Scientist: The target is an Imm48 family immunity protein from Acinetobacter: MTWQIEQNWDAGYDNIALLQSLISRKKLLLFKTTSKLFSEETVVEEHRILISKFTHQLFLSIGKPFEKTTELERQILASFSFGAIHAQCFLNQLPALEIHKLAIFSLTAEFKYTPQQAKDFVEHLIQVASDKELHPTTHAIIHRGIDGHRQFINSDYVNLSNNINGILTLICP

The starting binder is a nanobody: QLQLVESGGGLVQAGGSMRLSCAASRNIFFYTMGWHRQAPGKQRELVAKIVDTRTNYADSVKGRFTISRDNTKNTVYLQMNSLKVEDTAVYYCAAYYPPFKQWYWGQGTQVTVSS

Predicted starting complex, target first:
């Protein structure tokens, strides 16, 4: 389907609502498709909850709430969280579209970027993740976020704290 | 809103050296920083840029100009050596913020190289 190939901001959010409306043509297929859609929405919601908990743990680890962070700190935390989202999707065998959806959710809901800012930022992070020559430091932060995900799921909050604060100390003296 | 203020321009003899500075009003760590120049009657052109730890230069200035930055001072420098009359231009500090695709420009500083 074209919406699975085209990973854009509007398609991600609009597709959830529109798919539920577009499935009405066959009652039996609608029942099967509706059950699948509810299952997929339940899985997405579970991952959104985990991402929110991860983000909350990051703010606890740095010892300040979102409102007290600088733009520089938010850039670092968002890039780190993108790495964790990638790891979460990989470990749960979620398709690349889910990485995009969860990253936009994180940037809008947790980091309070506008939808346009989140779309542009996710595009930037995807490009840097696949080509470290664009920004080697951001590429390294993304990879530290992969480790941060492992630390989080193992409840290893000491090492998670050392991980993110190590980065902050190096960039934000 | 990021503000950029250039300093260090002026008159210099051919073969001489000059250092331009660009003070930024905010932390520039994730910005692409650069120097552009515009000679009379010509289009503005990129002279040098720095992205993270990497630098890039226009062919006409390679080996003579060096871009650098000090993130603790939020300042970018352009060291210009072996200056030529054709280096005469208004030099602009530029910043590009890739996450939001935004450009910011300084007001420019005049560099005049006399023979």
């Amino acid at each position: 389907m074209t919406w699975q190939i085209e990973q854009n901001w509007d398609a991600g959010y609009d597709n959830i609502a529109l798919l539920q409306s577009l499935i009405s043509r066959k009652k039996l297929l609608l029942f099967k498709t509706t059950s699948k859609l509810f299952s997929e929405e339940t899985v997405v919601e579970e991952h959104r909850i985990l991402i929110s908990k991860f983000t909350h743990q990051l703010f606890l680890s740095i010892g300040k709430p979102f409102e007290k962070t600088t733009e520089l700190e938010r850039q670092i935390l968002a890039s780190f969280s993108f790495g964790a989202i990638h790891a979460q999707c990989f470990l749960n065998q979620l398709p690349a579209l889910e990485i995009h959806k969860l990253a936009i959710f994180s940037l809008t809901a947790e980091f309070k970027y506008t939808p346009q800012q989140a779309k542009d930022f996710v595009e930037h992070l995807i490009q840097v993740a696949s080509d470290k020559e664009l920004h080697p430091t951001t590429h390294a932060i993304i990879h530290r976020g992969i480790d941060g995900h492992r630390q989080f799921i193992n409840s290893d909050y000491v090492n998670l704290s050392n991980n993110i604060n190590g980065i902050l100390t190096l960039i934000c003296p | 809103q990021l503000q950029l203020v250039e300093s260090g321009g002026g008159l210099v003899q051919a073969g001489g050296s000059m250092r331009l500075s660009c003070a930024a009003s905010r932390n520039i760590f994730f910005y692409t920083m650069g120097w552009h120049r515009q000679a009379p009657g010509k289009q503005r052109e990129l002279v040098a840029k720095i992205v993270d730890t990497r630098t890039n230069y226009a062919d006409s200035v390679k080996g003579r100009f060096t871009i650098s930055r000090d993130n603790t001072k939020n300042t970018v420098y352009l060291q210009m050596n072996s200056l030529k009359v054709e280096d005469t231009a208004v030099y602009y500090c530029a910043a590009y913020y890739p996450p939001f695709k935004q450009w910011y420009w300084g007001q420019g500083t005049q560099v005049t190289v006399s023979s």

Where do they meet?

Colleague: At a mostly helical site. The binder's CDR1 lies against target Glu71, Leu72, Gln75 and Ile76, CDR2 against His135, Pro136 and Thr137, and CDR3 against Asp120, Phe121 and His124. Numbering is sequential along each chain, not an antibody scheme. All structures and outcomes here are computed predictions, and real binding may differ. Each design is compared with the best so far, the template.

Scientist: What does D52F do? Binder Asp52 rests on target His135 and Pro136 and hydrogen-bonds to the side chain and backbone of Thr137.

Colleague: It is expected to hurt badly. The binder no longer has a reliable placement, probably because a bulky phenyl ring cannot replace the carboxylate's hydrogen bonds.

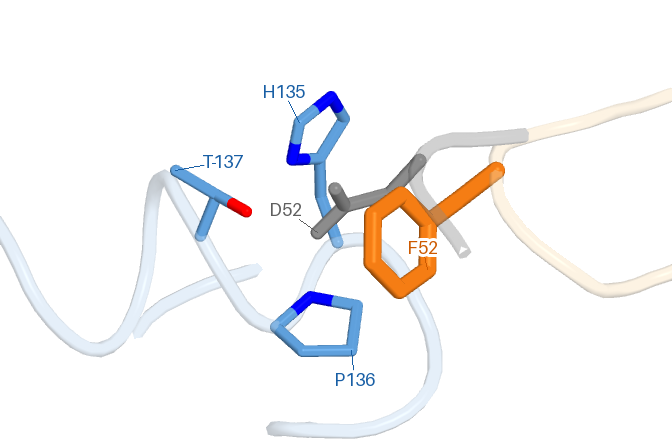
D52F beside target His135, Pro136 and Thr137, with the old side chain gray, the new one orange and target residues blue. The close-ups each come from a single predicted structure, whose polar contacts are dashed; a bond that most other predictions lack is treated as absent in the text.

Scientist: What about F30R with F100I? Binder Phe30 touches target Leu72, Gln75, Ile76 and His135, while binder Phe100 touches Tyr113, Gln117 and Phe121.

Colleague: The modelled interface deteriorates sharply, leaving no dependable pose. Arginine's charge may suit that largely nonpolar patch poorly, though either edit could contribute.

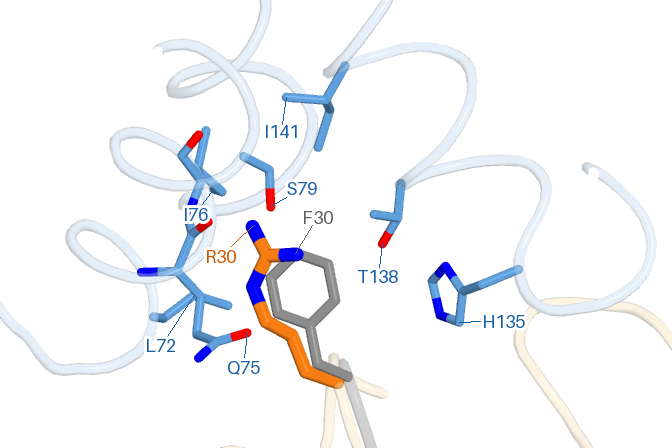
F30R laid onto the template's pose, with target Leu72, Gln75, Ile76 and His135.

Scientist: And Y31G? Binder Tyr31 only grazes target Glu71.

Colleague: That design is less likely to bind, by the model. Gly31 has no lasting contact. Binder Asn27 and Phe29 gain backbone hydrogen bonds to target Glu71 and His135 respectively, but binder Phe30 loses its packing against Leu72, Ile76 and His135. Glycine's flexibility may let CDR1 rearrange.

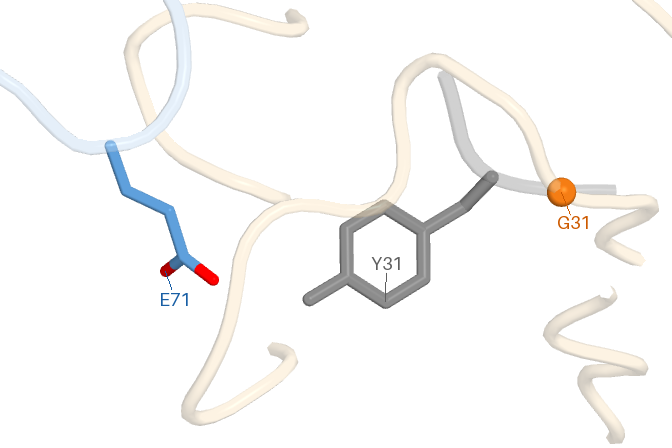
Y31G near target Glu71.

Scientist: Suppose that tyrosine by target Glu71 gets Y31F instead, together with P98L. Binder Pro98 lies against target His124.

Colleague: The pair is expected to hurt greatly. With no trustworthy pose, contacts cannot say whether the missing hydroxyl, the freer CDR3 backbone or their combination is responsible.

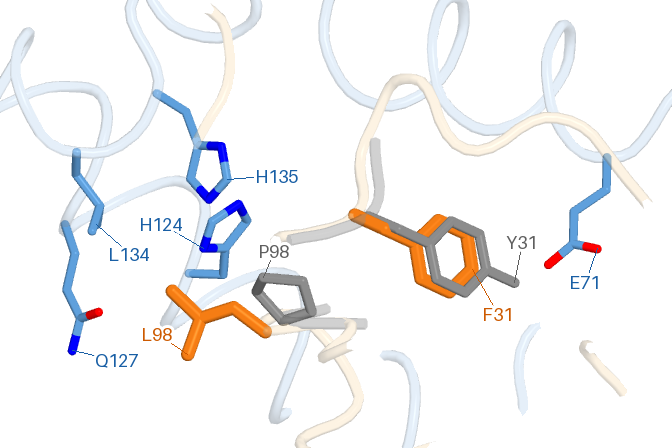
P98L and Y31F with target Glu71, His124, Gln127, Leu134 and His135.

Scientist: How do F29I and F30L fare? Binder Phe29 contacts target Leu72, Thr137 and Ile171, and binder Phe30 covers the patch around Ile76.

Colleague: Binding becomes far less likely, by the model, and the placement is uncertain. Both replacements are hydrophobic, which suggests that at least one position needs a ring's size or flat shape.

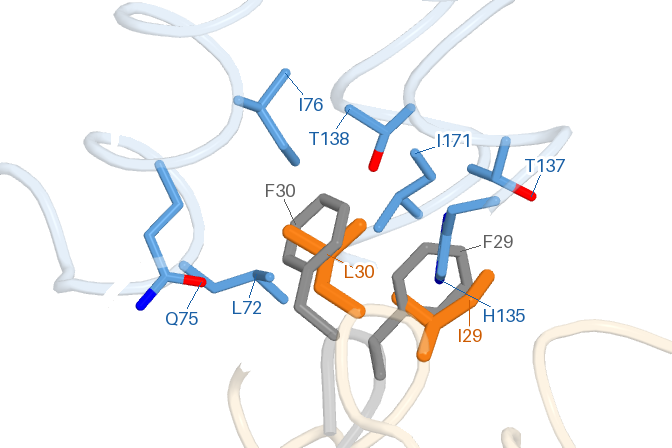
F30L and F29I among target Leu72, Gln75, Ile76, His135, Thr137 and Ile171.

Scientist: What of R54V with Y97F? Binder Arg54 forms a salt bridge with target Glu133, and binder Tyr97 leans on and hydrogen-bonds to target Gln75.

Colleague: The modelled interface holds about level, so the starting design remains the template. Val54 meets target Pro136, and Phe97 still leans on Gln75. Perhaps the lost polar links matter little, or the new packing offsets them.

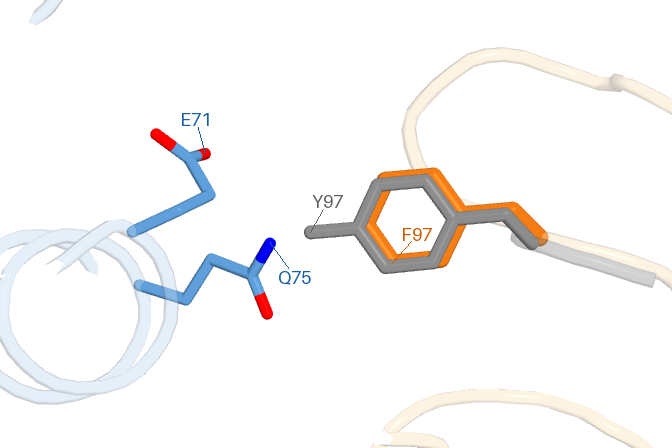
Y97F beside target Glu71 and Gln75.

Scientist: Take F30L with D52Q, which changes the ring on target Leu72 and Ile76 and the carboxylate bonded to Thr137.

Colleague: Together they are expected to hurt severely, and no convincing pose emerges. Glutamine may be too long for aspartate's bonding geometry, and leucine may underfill the ring's space, but neither is isolated here.

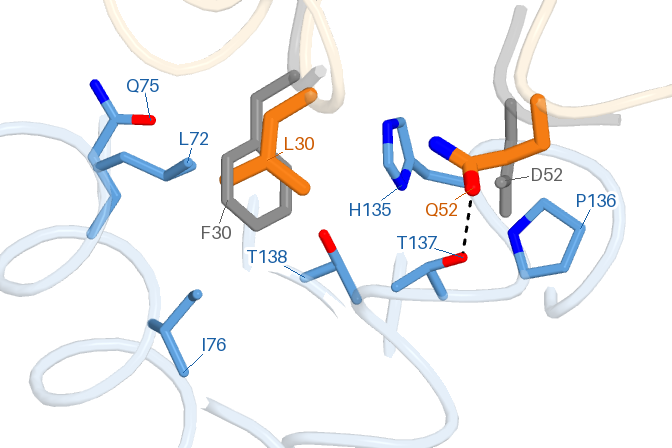
F30L and D52Q with target Leu72, Gln75, Ile76, His135, Pro136 and Thr137.

Scientist: What happens with R26K and R54T? These binder arginines form salt bridges with target Glu71 and Glu133, respectively.

Colleague: The modelled interface improves, and this design becomes the template. Lys26 keeps the bridge to Glu71, while Thr54 has no persistent contact. The Glu133 bridge therefore looks dispensable, though the contacts do not explain the gain.

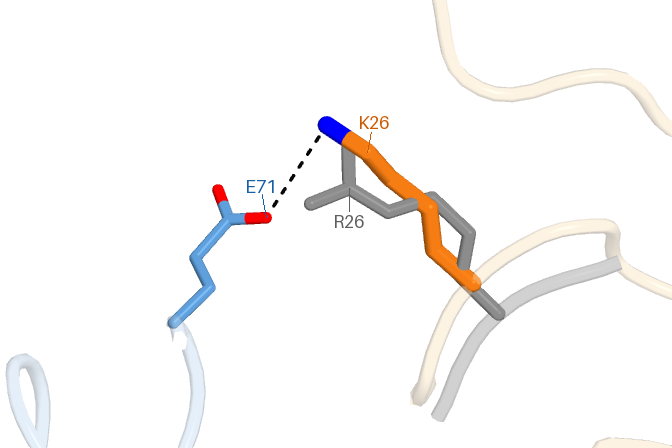
R26K beside target Glu71.

Scientist: And F100N alone? The binder's ring sits against target Tyr113, Gln117 and Phe121.

Colleague: It is expected to help, and joins the template. Asn100 merely brushes target Asp120, but CDR1's contacts shift. Binder Phe29 gains packing and a backbone hydrogen bond with target His135, while binder Phe30 trades Ile76, His135 and Ile141 for Phe121. Removing bulk from CDR3 may let CDR1 settle more favorably.

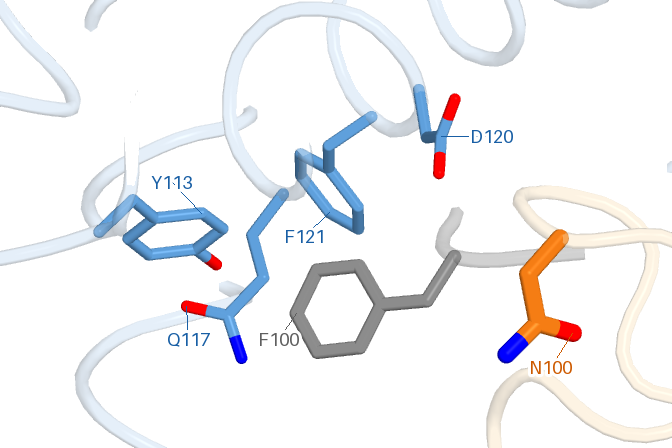
F100N with target Tyr113, Gln117, Asp120 and Phe121.

Scientist: How about P98L with W103L? Binder Pro98 touches target His124, and binder Trp103 has no regular partner on the target.

Colleague: This design is more likely to bind, by the model, so both edits carry forward. Leu98 stays on His124, binder Phe29 reaches target Ile76, and binder Asn100 settles against Asp120, while binder Thr72 leaves target Pro173. Either edit might reshape CDR3. Leucine at 98 is evidently tolerated in this setting, despite its earlier result alongside Y31F.

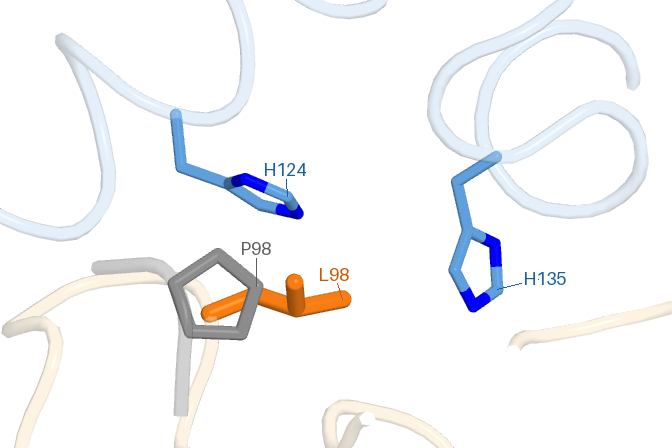
P98L near target His124 and His135.

Scientist: What does F29L do? Binder Phe29 now contacts target Leu72, Ile76, His135, Thr137 and Ile171.

Colleague: The modelled interface deteriorates greatly. Leu29 retains Leu72 and His135, including the backbone hydrogen bond, but loses Ile76, Thr137 and Ile171. Binder Thr72 returns to target Pro173. Leucine seems too small to span the separate stretches of target that the ring connects.

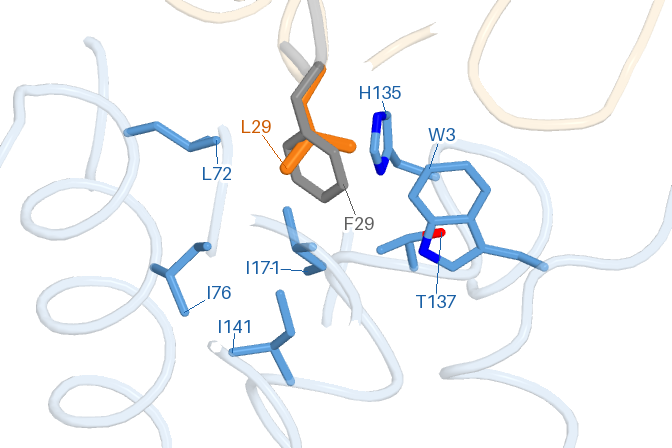
F29L among target Leu72, Ile76, His135, Thr137 and Ile171.

Scientist: And F30A with T53F? In this template, binder Phe30 lies on target Leu72, Gln75, Ile76 and Phe121, and binder Thr53 skims Thr2 and Pro136.

Colleague: The design is much less likely to bind, by the model, and cannot be placed reliably. Alanine probably leaves a hollow, and the new ring could crowd CDR2, but their effects cannot be separated.

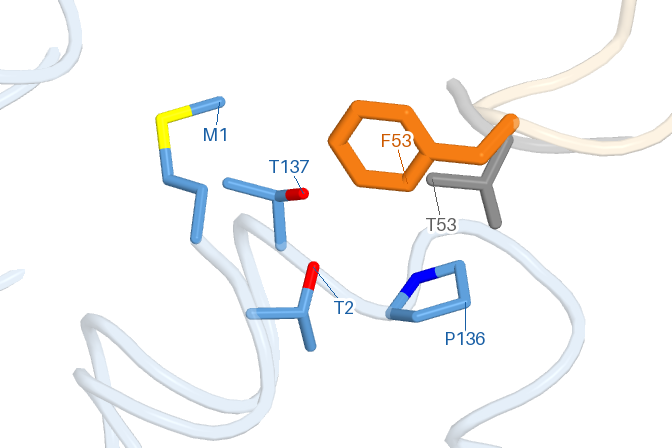
T53F laid onto the template's pose, with target Met1, Thr2, Pro136 and Thr137.

Scientist: What if T54R and N100F restore two starting residues? Binder Thr54 has no stable contact, and binder Asn100 rests on target Asp120.

Colleague: That is expected to hurt a great deal. Arg54 regains its salt bridge to target Glu133 and bonds to its backbone, and Phe100 touches Gln117 and Asp120. Binder Phe30 and Tyr97 also gain packing, yet binder Phe29 loses its hold on target Ile76 and His135. The seating of Phe29 may matter more than the added contacts.

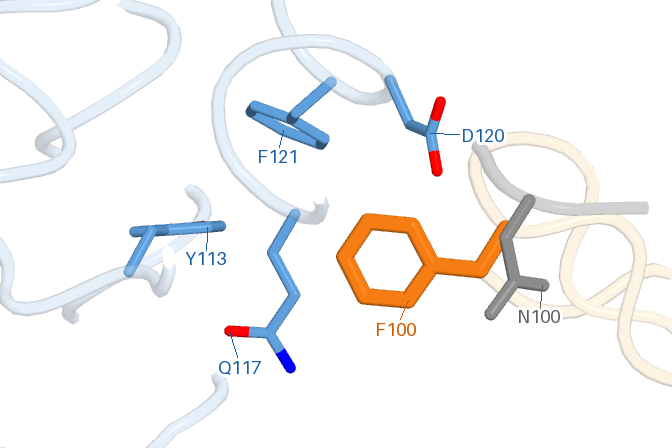
N100F with target Tyr113, Gln117, Asp120 and Phe121.

Scientist: Consider K26R with D52Q. Binder Lys26 now only brushes target Glu71, while binder Asp52 touches Pro136 and hydrogen-bonds to His135 and Thr137.

Colleague: The modelled interface deteriorates drastically, with no credible pose. D52Q is the likelier cause, since the starting design accommodates Arg26, but that remains an inference.

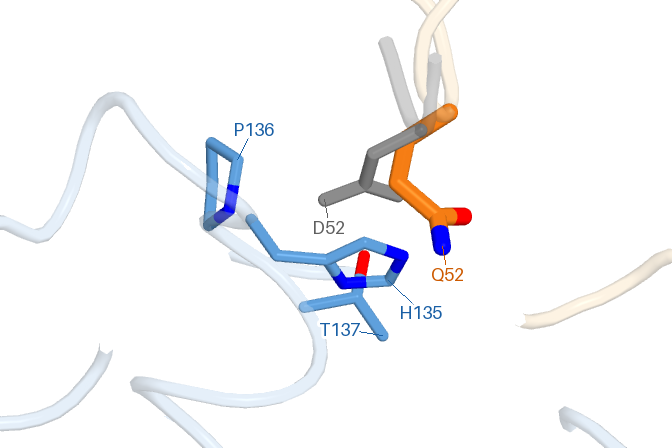
D52Q laid onto the template's pose, with target His135, Pro136 and Thr137.

Scientist: What about L98P with L103E? Binder Leu98 lies on target His124, and binder Leu103 has no consistent contact.

Colleague: These edits are expected to hurt, so the template stands. Pro98 still touches His124 and Glu103 finds no steady partner, but binder Phe29 loses target Ile76, Asn100 loses Asp120, and Thr72 regains Pro173. This reverses the shifts seen with P98L and W103L, perhaps because proline constrains the loop, although the new charge could also contribute.

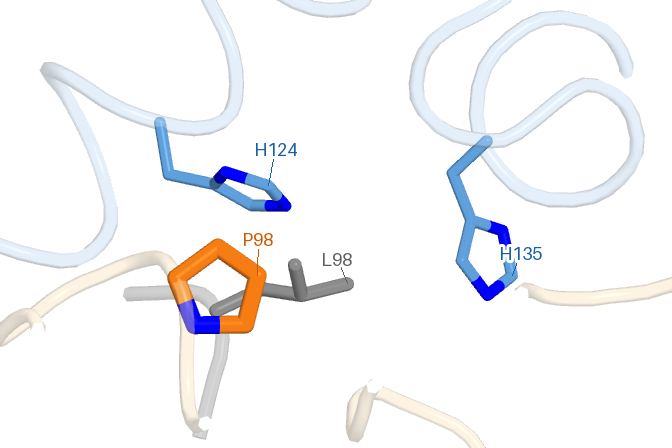
L98P near target His124 and His135.

Scientist: Which design is best overall?

Colleague: The one carrying R26K, R54T, P98L, F100N and W103L. Its interface is confidently predicted, and it is far more likely to bind than the start, by the model. Its sequence is: QLQLVESGGGLVQAGGSMRLSCAASKNIFFYTMGWHRQAPGKQRELVAKIVDTTTNYADSVKGRFTISRDNTKNTVYLQMNSLKVEDTAVYYCAAYYLPNKQLYWGQGTQVTVSS

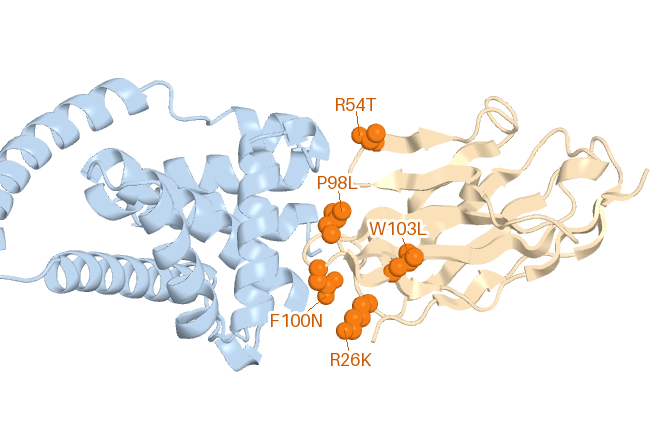
The final complex, with the target pale blue, the binder pale orange and side chains that differ from the start as orange spheres.

Scientist: So what does this target want from a binder?

Colleague: The predictions favor aromatic rings at binder positions 29 and 30, covering the nonpolar surface around target Leu72 and Ile76, and a short hydrogen-bond acceptor, Asp52, facing His135 and Thr137. Single edits support Phe29 and Asp52, whereas the case for Phe30 rests on paired edits. In CDR3 they favor a modest polar side chain, Asn100, against target Asp120, and Leu98 on His124 in combination with Leu103. Binder Pro99 lies on target Asp120, Phe121 and His124, and Tyr97 bonds to Gln75, though neither is shown to be essential.

They disfavor shrinking the CDR1 phenylalanines, placing glycine at 31, enlarging residue 52, and restoring Arg54 together with Phe100. An extra salt bridge appears to be a poor trade when it comes with a less well seated Phe29.